# Antibody Fv substitutions against a ribosomal subunit interface protein

The target is the ribosomal subunit interface protein from the Parcubacteria group.

Target sequence: MRVLIKTTNFSLTPALENLIQEKLVLPVEKLIAKIDEKTNIIFDIELAKTSQRHQKGRIWRAEAQLSLPGRKTPLRAEAVAESLRIAVDETKKEILREIKKYRHKN

Starting Fv, with each chain numbered sequentially: VH: QVQLKQSGPGLVAPSQSLSITCTVSGFSTSKAVFSWVRQPPGKGLEWLGVILKAGITSYNSALKSRLTISKDNSKSQVFLKMNSLQSEDTARYYCASKFFGDKIVDYWGQGTSVTVSA VL: DVLMTQSPLSLPVSLGDQASISCRSSQSLVSFDGDNELEWYLQKPGQSPKLLIYKASNRASGVPNRFSGSGSGTDFTLKISRVEAEDLGVYYCFQDAQVPFTFGGGTKLEIK

Folding the sequences together gives this model.
Amino acid sequence: MRVLIKTTNFSLTPALENLIQEKLVLPVEKLIAKIDEKTNIIFDIELAKTSQRHQKGRIWRAEAQLSLPGRKTPLRAEAVAESLRIAVDETKKEILREIKKYRHKN
Amino acid sequence: QVQLKQSGPGLVAPSQSLSITCTVSGFSTSKAVFSWVRQPPGKGLEWLGVILKAGITSYNSALKSRLTISKDNSKSQVFLKMNSLQSEDTARYYCASKFFGDKIVDYWGQGTSVTVSA
Amino acid sequence: DVLMTQSPLSLPVSLGDQASISCRSSQSLVSFDGDNELEWYLQKPGQSPKLLIYKASNRASGVPNRFSGSGSGTDFTLKISRVEAEDLGVYYCFQDAQVPFTFGGGTKLEIK
């Protein structure tokens, strides 16, 4: 699985990548291990600050897209929260549900 | 034992390219973040760039157009390429690794001395 | 870019003294999770740098407890409670909160 990570309005740091690898990438990778052993799966992750209203009211967005072989539309999840950790955790939960739905139909 | 062995020192002609290989033993390069750092003679440390576990890179703003950092996990190697060298690029070039766990652990190469003749 | 300013540039001490080194950043080093992404490195004469402190106050593996880091936001301090000969060299602060990552100018710890 090829992983792409993009950030908007803040930096992609080693500490942030470590969080994303542990909390989002690894659970997804484990769940899709049986789908296709060919390396055509792309996992796109986008992280952003989505509000400049107030420092206390900052809104964090996480989005994940999983491109599967033979599909035109990637599986997609996103969340907005008051902390990046919460946004990532909610995005993880949603993308895992979408992967399970995909596997169930097949 | 963990070891980061760097390619030997080079005398580089002006406007030529520099390539340094950091060969890693004792751990998997897929499990660490790697940085390149240089130090001109008698001066401080200058961060050049980083390659993350996933292979995503970031660079020093002033040097970005001349730098490429890459790795080959199957060969346990991390690479620095720098184009269009000038005399002010004379420095000792380091590769360094960082591991994230309960505590952070770092390992550094011995450094590669690069001289650009005026 | 985040400018990192160290003081003093040179710090002469006697063995057994306490040493204190300052680092100030031009921008807050507080990351997405509330941690201060500030590191301290020691480069001993003729050696590669080595990590001492990460996230402003955590000692790296194998670092003696006479080293302590403190501070938050833009102002940070490294303290050595009792300087030993092996502590001599140049100390660098480093931020990895915002790309591009940047070093301070260094502080040379040397014997009077």

All structures and binding changes described here are computed predictions, not measurements.

## Light p.Phe32Asp

Light Phe32, in CDR-L1, rests against target Ala15, Leu16, Leu19, Trp60 and Leu84. In mutant p.Phe32Asp, predicted target binding is greatly diminished.

The variant cannot be placed reliably on the target, so its contacts are unknown. A small, charged side chain probably suits this hydrophobic patch poorly. The starting design remains the baseline.

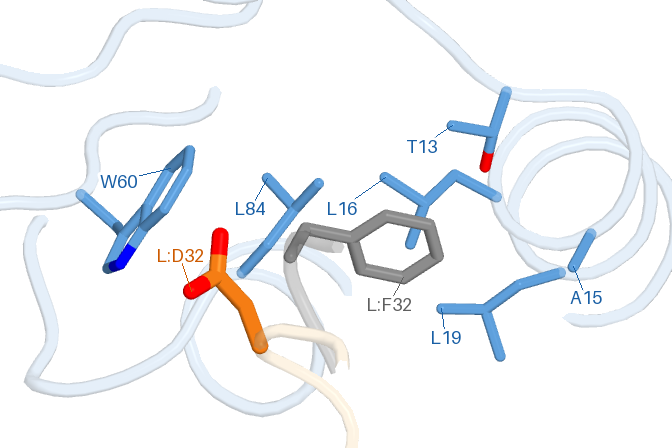
Light p.Phe32Asp, with the old side chain in gray, the new one in orange and target residues, including Leu16, Leu19 and Trp60, in blue. Dashes in these pictures mark polar contacts in a single prediction; only those that persist from model to model count as bonds in the text.

## Heavy p.Lys53Gln

Heavy Lys53, in CDR-H2, lies against target Glu17, makes a backbone hydrogen bond to it and also bonds to target Asn18. The prediction flags p.Lys53Gln as a possible affinity gain.

Glutamine makes the same contacts without the positive charge, so the contacts do not explain the improvement. This variant becomes the baseline.

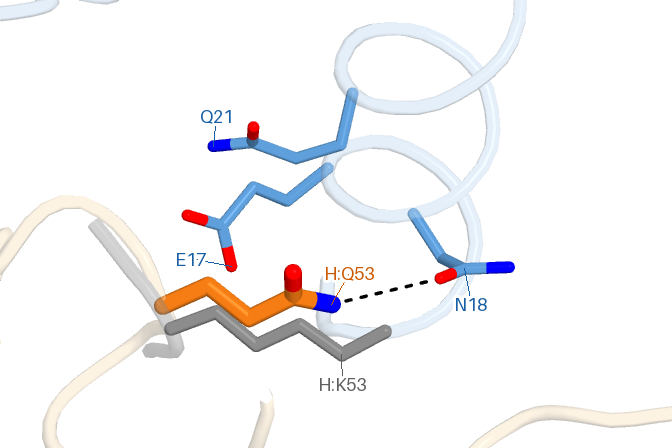
Heavy p.Lys53Gln beside target Glu17, Asn18 and Gln21.

## Heavy p.Leu52Tyr and p.Ile56Thr

In CDR-H2, heavy Leu52 touches target Leu12, Pro14 and Glu17, while heavy Ile56 touches target Ile5 and Leu12. The p.Leu52Tyr and p.Ile56Thr variant is predicted to bind less strongly.

The tyrosine adds target Thr13 and a hydrogen bond to the target Leu12 backbone, but the threonine no longer reaches target Ile5. Heavy Gln53 also loses both its hydrogen bonds. Either crowding by the ring or lost hydrophobic contact could be responsible. Neither substitution is kept.

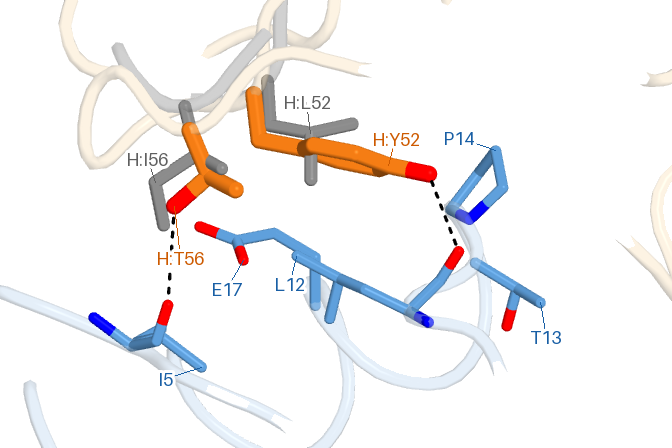
Heavy p.Leu52Tyr and p.Ile56Thr with target Ile5, Leu12, Pro14 and Glu17.

## Heavy p.Leu52Met and p.Ala54Val

Heavy Leu52 meets target Leu12, Pro14 and Glu17, and nearby heavy Ala54 makes a backbone hydrogen bond to that glutamate. In the model, p.Leu52Met with p.Ala54Val appears to have little effect on binding.

The methionine trades target Leu12 for Thr13, while the valine keeps the bond and reaches target Val3. These modest hydrophobic changes may each be tolerated, or they may cancel. The baseline stands.

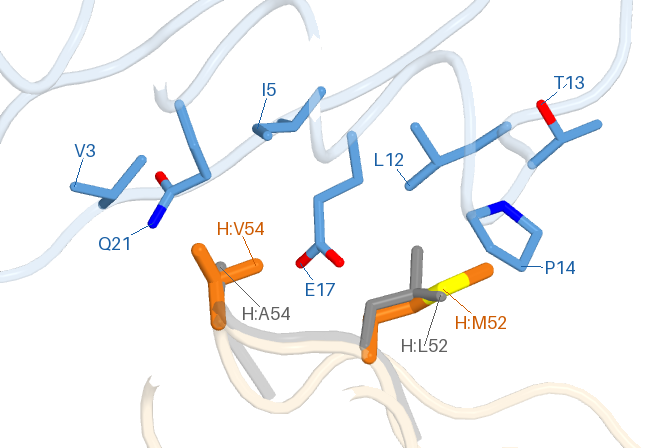
Heavy p.Leu52Met and p.Ala54Val near target Val3, Leu12, Thr13 and Glu17.

## Light p.Asp33Tyr and p.Phe101Leu

Light Asp33, in CDR-L1, forms a salt bridge with target Arg85, and light Phe101, in CDR-L3, sits against target Pro14. The complex bearing p.Asp33Tyr and p.Phe101Leu is predicted to be tighter than the baseline complex.

In place of the salt bridge, the tyrosine spreads over target Leu16, Leu19, Leu84 and Arg85, with a backbone hydrogen bond to the arginine. The new leucine keeps target Pro14, and light Glu37 gains target Ala15, although heavy Gln53 loses its bond to target Asn18. Covering three helical leucines plausibly helps, but this variant cannot divide the credit. Both substitutions enter the baseline.

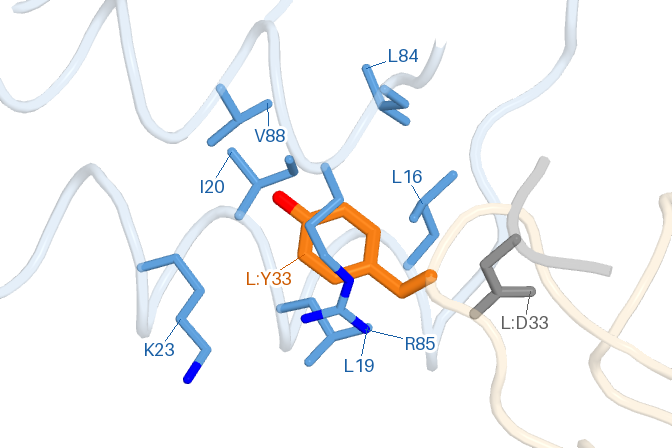
Light p.Asp33Tyr among target Leu16, Leu19, Leu84 and Arg85.

## Heavy p.Leu52Tyr

Heavy Leu52 now contacts target Leu12, Thr13, Pro14 and Glu17, where a loop runs into a helix. Made alone, the p.Leu52Tyr change is predicted to hurt binding.

The tyrosine retains these partners and again bonds to the target Leu12 backbone. However, heavy Ala54 and Ile56 both lose target Ile5, and the alanine loses its bond to target Glu17. The ring probably displaces its neighbors in CDR-H2, costing more than the new bond returns. Leucine stays.

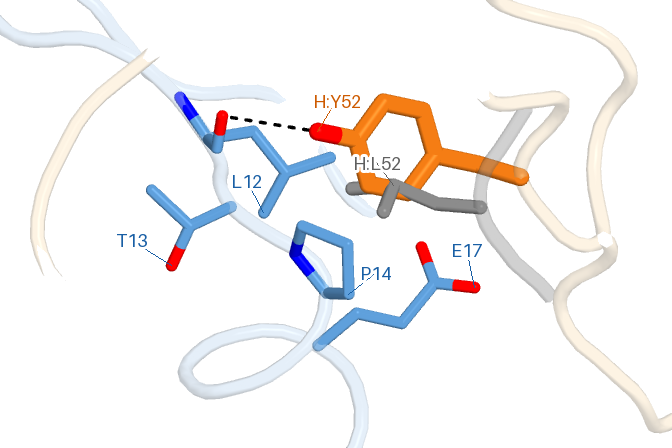
Heavy p.Leu52Tyr against target Leu12, Thr13, Pro14 and Glu17.

## Light p.Leu101Phe

Light Leu101 touches target Pro14, and this substitution restores the starting residue. In mutant p.Leu101Phe, computed target binding is diminished.

The ring adds target Thr13, yet light Tyr33 loses target Leu84 and its bond to target Arg85, and light Glu37 loses target Ala15. Leucine therefore seems to contribute in its own right, perhaps by letting CDR-L1 settle closer to the target. It remains in the baseline.

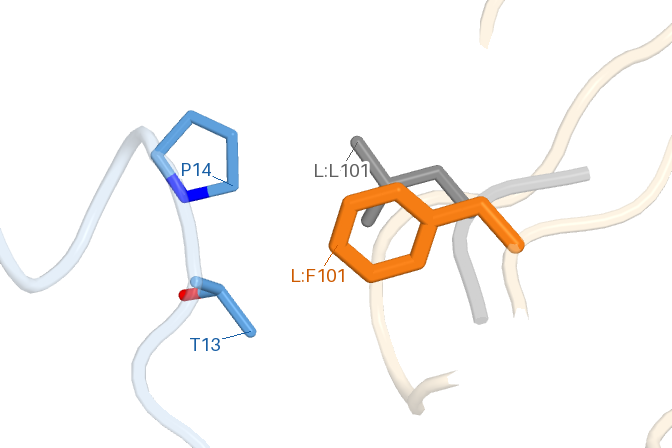
Light p.Leu101Phe beside target Thr13 and Pro14.

## Heavy p.Ala54Phe and light p.Leu101Phe

Heavy Ala54 touches target Ile5 and makes a backbone bond to target Glu17, while light Leu101 meets target Pro14. The prediction flags p.Ala54Phe with p.Leu101Phe as a possible affinity loss.

Heavy Phe54 keeps the bond and covers target Val3, Ile5, Glu17, Gln21 and Val25, and light Phe101 adds target Thr13. Light Glu37 and Asp96 lose target Ala15 and Pro14, respectively. Because the light substitution is unfavorable alone, it may account for the loss, leaving the heavy one's effect uncertain. Neither is kept.

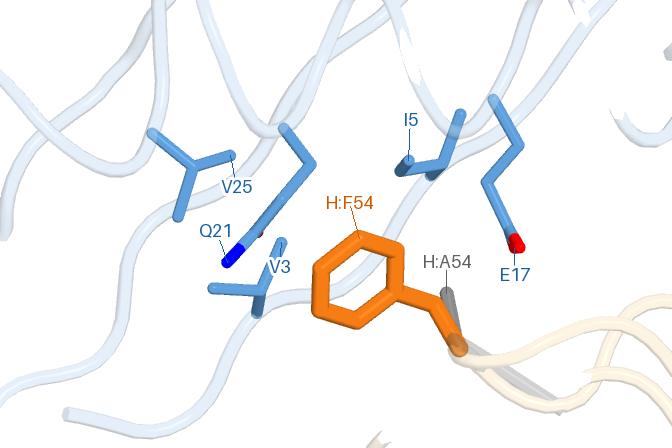
Heavy p.Ala54Phe with target Val3, Ile5, Glu17, Gln21 and Val25.

## Light p.Asp96Val

Light Asp96, in CDR-L3, contacts target Pro14 and Ala15 and hydrogen bonds to that alanine's backbone. The p.Asp96Val variant is expected to bind less strongly.

Valine only grazes target Thr13, and light Tyr33 and Glu37 lose contacts too. Backbone NH groups at the start of a helix often need an acceptor, a role that aspartate probably fills here and a valine side chain cannot. Aspartate stays.

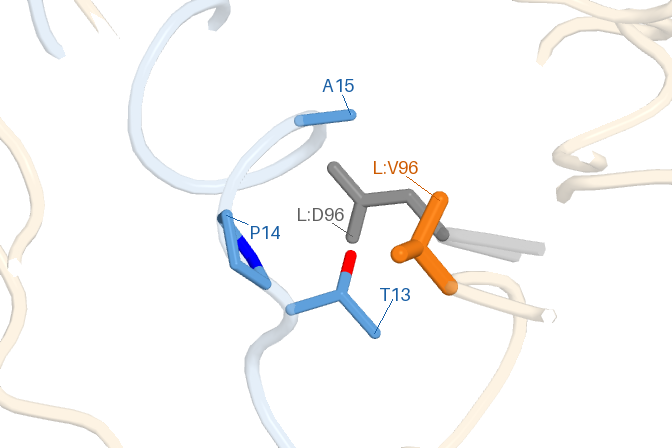
Light p.Asp96Val near target Thr13, Pro14 and Ala15.

## Heavy p.Ile56Arg

Heavy Ile56 leans on Ile5 in a target strand. In the model, p.Ile56Arg appears to impair binding severely.

The arginine hydrogen bonds to target Thr7, but neither it nor heavy Ala54 touches target Ile5, and heavy Leu52 loses target Thr13. A long, charged side chain likely breaks up this small hydrophobic cluster. The baseline keeps isoleucine.

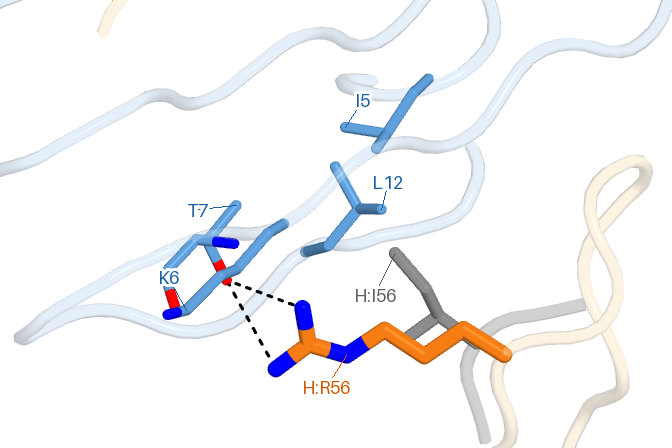
Heavy p.Ile56Arg with target Ile5, Lys6, Thr7 and Leu12.

## Light p.Gln98Glu and p.Leu101Phe

In CDR-L3, light Gln98 just brushes target Thr13, and light Leu101 contacts target Pro14. The complex bearing p.Gln98Glu and p.Leu101Phe is predicted to be looser than the baseline complex.

The glutamate finds no lasting partner. The phenylalanine again adds target Thr13, while light Tyr33 loses target Leu84 and heavy Ala54 loses target Ile5. The ring alone could explain the result, so little can be concluded about the added charge. Both substitutions are dropped.

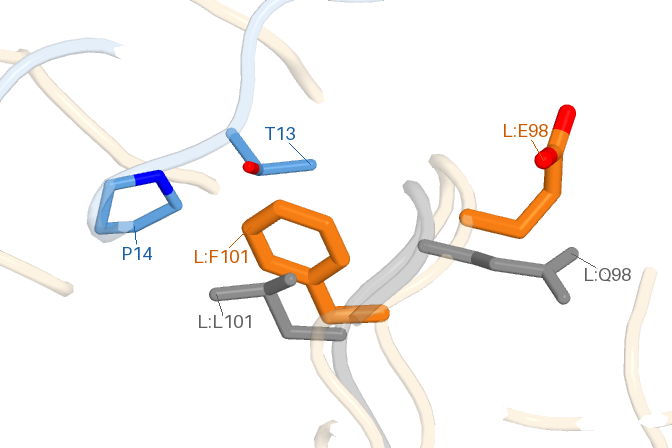
Light p.Gln98Glu and p.Leu101Phe with target Thr13 and Pro14.

## Light p.Asp35Phe

Light Asp35, in CDR-L1, makes only glancing contact with target Leu19. The p.Asp35Phe change is computed to be roughly neutral for binding.

The ring settles onto that leucine, but light Tyr33 loses its backbone bond to target Arg85. The gain and loss may offset each other, and the baseline is unchanged.

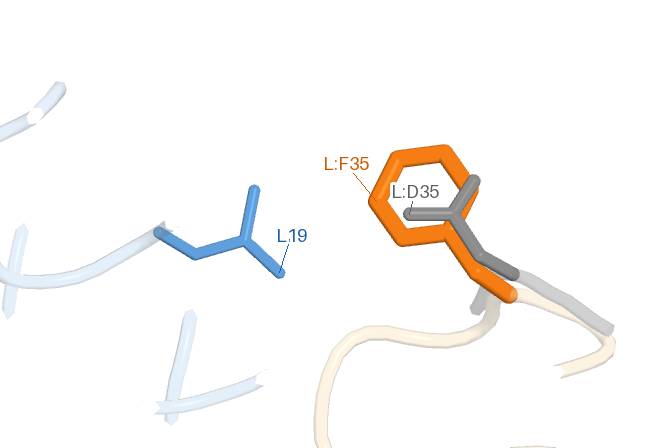
Light p.Asp35Phe next to target Leu19.

## Heavy p.Ala54Gly

Heavy Ala54 contacts target Ile5 alongside its backbone bond to target Glu17. In mutant p.Ala54Gly, predicted target binding is diminished.

Glycine preserves the bond, but both this position and heavy Ile56 lose target Ile5. New contacts from light Tyr33 to target Lys23 and Asp89 apparently do not compensate. The alanine methyl probably supplies useful packing and may steady the loop, and it is retained.

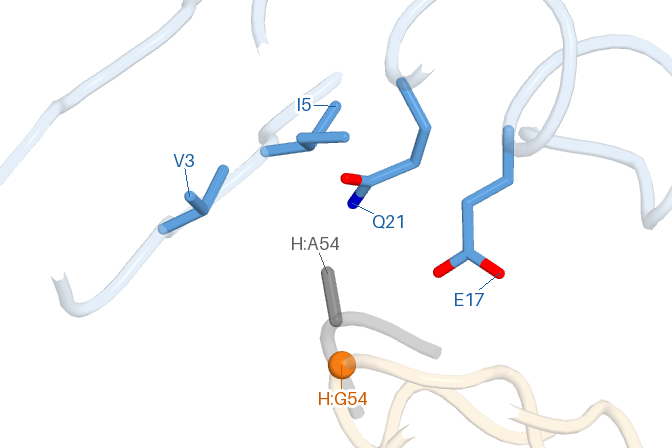
Heavy p.Ala54Gly near target Val3, Ile5, Glu17 and Gln21.

## Light p.Tyr33Arg and p.Asp96Ile

Light Tyr33 covers target Leu16, Leu19, Leu84 and Arg85, and light Asp96 meets target Pro14 and Ala15. Each also makes a hydrogen bond. The prediction flags p.Tyr33Arg with p.Asp96Ile as a possible large affinity loss.

The new arginine forms a salt bridge with target Glu22 but keeps only target Leu19 of the old partners. The isoleucine scarcely reaches target Thr13. Disrupting two anchoring sites at once probably explains the size of the drop, though their shares are unknown. Neither substitution is kept.

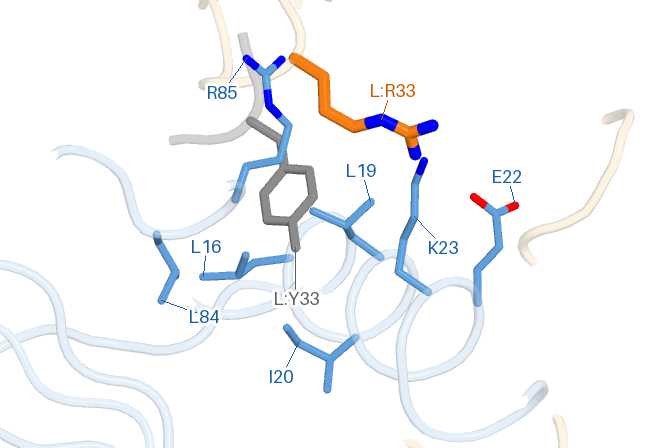
Light p.Tyr33Arg among target Leu16, Leu19, Glu22, Leu84 and Arg85.

## Light p.Phe32Tyr

In the current baseline, light Phe32 lies against target Phe10 and Trp60. The p.Phe32Tyr variant is expected to bind about as strongly.

Tyrosine keeps both aromatic partners and adds target Leu16 and Leu84 without evident benefit. Taken with the earlier aspartate variant, this suggests that the site favors a ring and tolerates a hydroxyl. Phenylalanine stays.

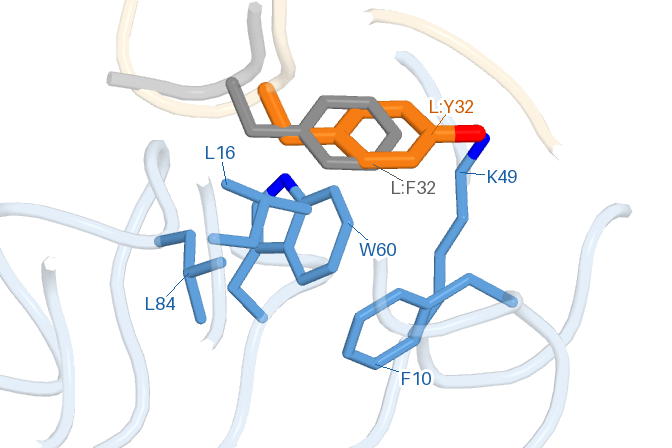
Light p.Phe32Tyr with target Phe10, Leu16, Trp60 and Leu84.

## Heavy p.Ser58Ala and light p.Asp35His

Heavy Ser58, in CDR-H2, skims target Leu12, and light Asp35 skims target Leu19. In the model, p.Ser58Ala with p.Asp35His appears to leave binding about the same.

The alanine has no persistent target contact, while the histidine rests on target Leu19. Both positions probably lie too near the edge of the interface to matter much. Neither substitution is carried forward.

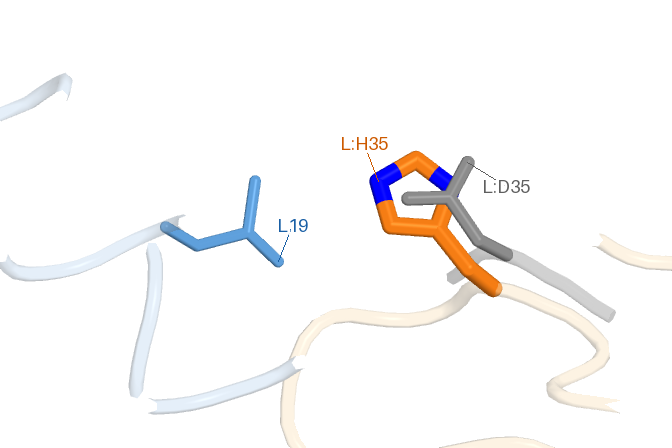
Light p.Asp35His beside target Leu19.

## Heavy p.Lys53Gln with light p.Asp33Tyr and p.Phe101Leu

The best design carries these three substitutions. It is predicted to bind far better than the starting Fv, and its interface is modelled with confidence.

Final sequence: VH: QVQLKQSGPGLVAPSQSLSITCTVSGFSTSKAVFSWVRQPPGKGLEWLGVILQAGITSYNSALKSRLTISKDNSKSQVFLKMNSLQSEDTARYYCASKFFGDKIVDYWGQGTSVTVSA VL: DVLMTQSPLSLPVSLGDQASISCRSSQSLVSFYGDNELEWYLQKPGQSPKLLIYKASNRASGVPNRFSGSGSGTDFTLKISRVEAEDLGVYYCFQDAQVPLTFGGGTKLEIK

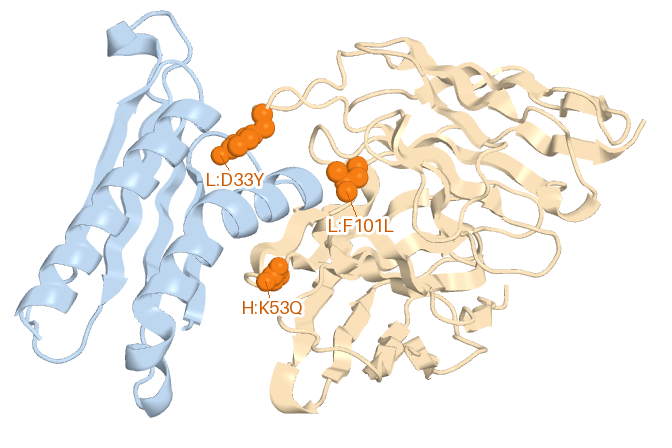
The whole final complex, with the target in pale blue, the binder in pale orange and the side chains that differ from the start as orange spheres.

In CDR-L1, the predictions favor two aromatic residues: phenylalanine or tyrosine at light 32 against target Phe10 and Trp60, and tyrosine at light 33 across target Leu16, Leu19, Leu84 and Arg85, although no variant isolates the latter. Around target Pro14 and Ala15, they favor a hydrogen bond acceptor, aspartate, at light 96 and leucine over phenylalanine at light 101. Heavy Val33 and Phe100 also contact that proline but are untested.

In CDR-H2, they favor leucine over tyrosine at heavy 52 and glutamine over lysine at heavy 53. Nonpolar side chains, alanine at heavy 54 and isoleucine at heavy 56, suit target Ile5. Light 35 and heavy 58 seem tolerant of change.

The predictions argue against charged residues on the hydrophobic patches, glycine at heavy 54, and rings at heavy 52 or light 101, which gain contacts of their own while other binder residues lose theirs.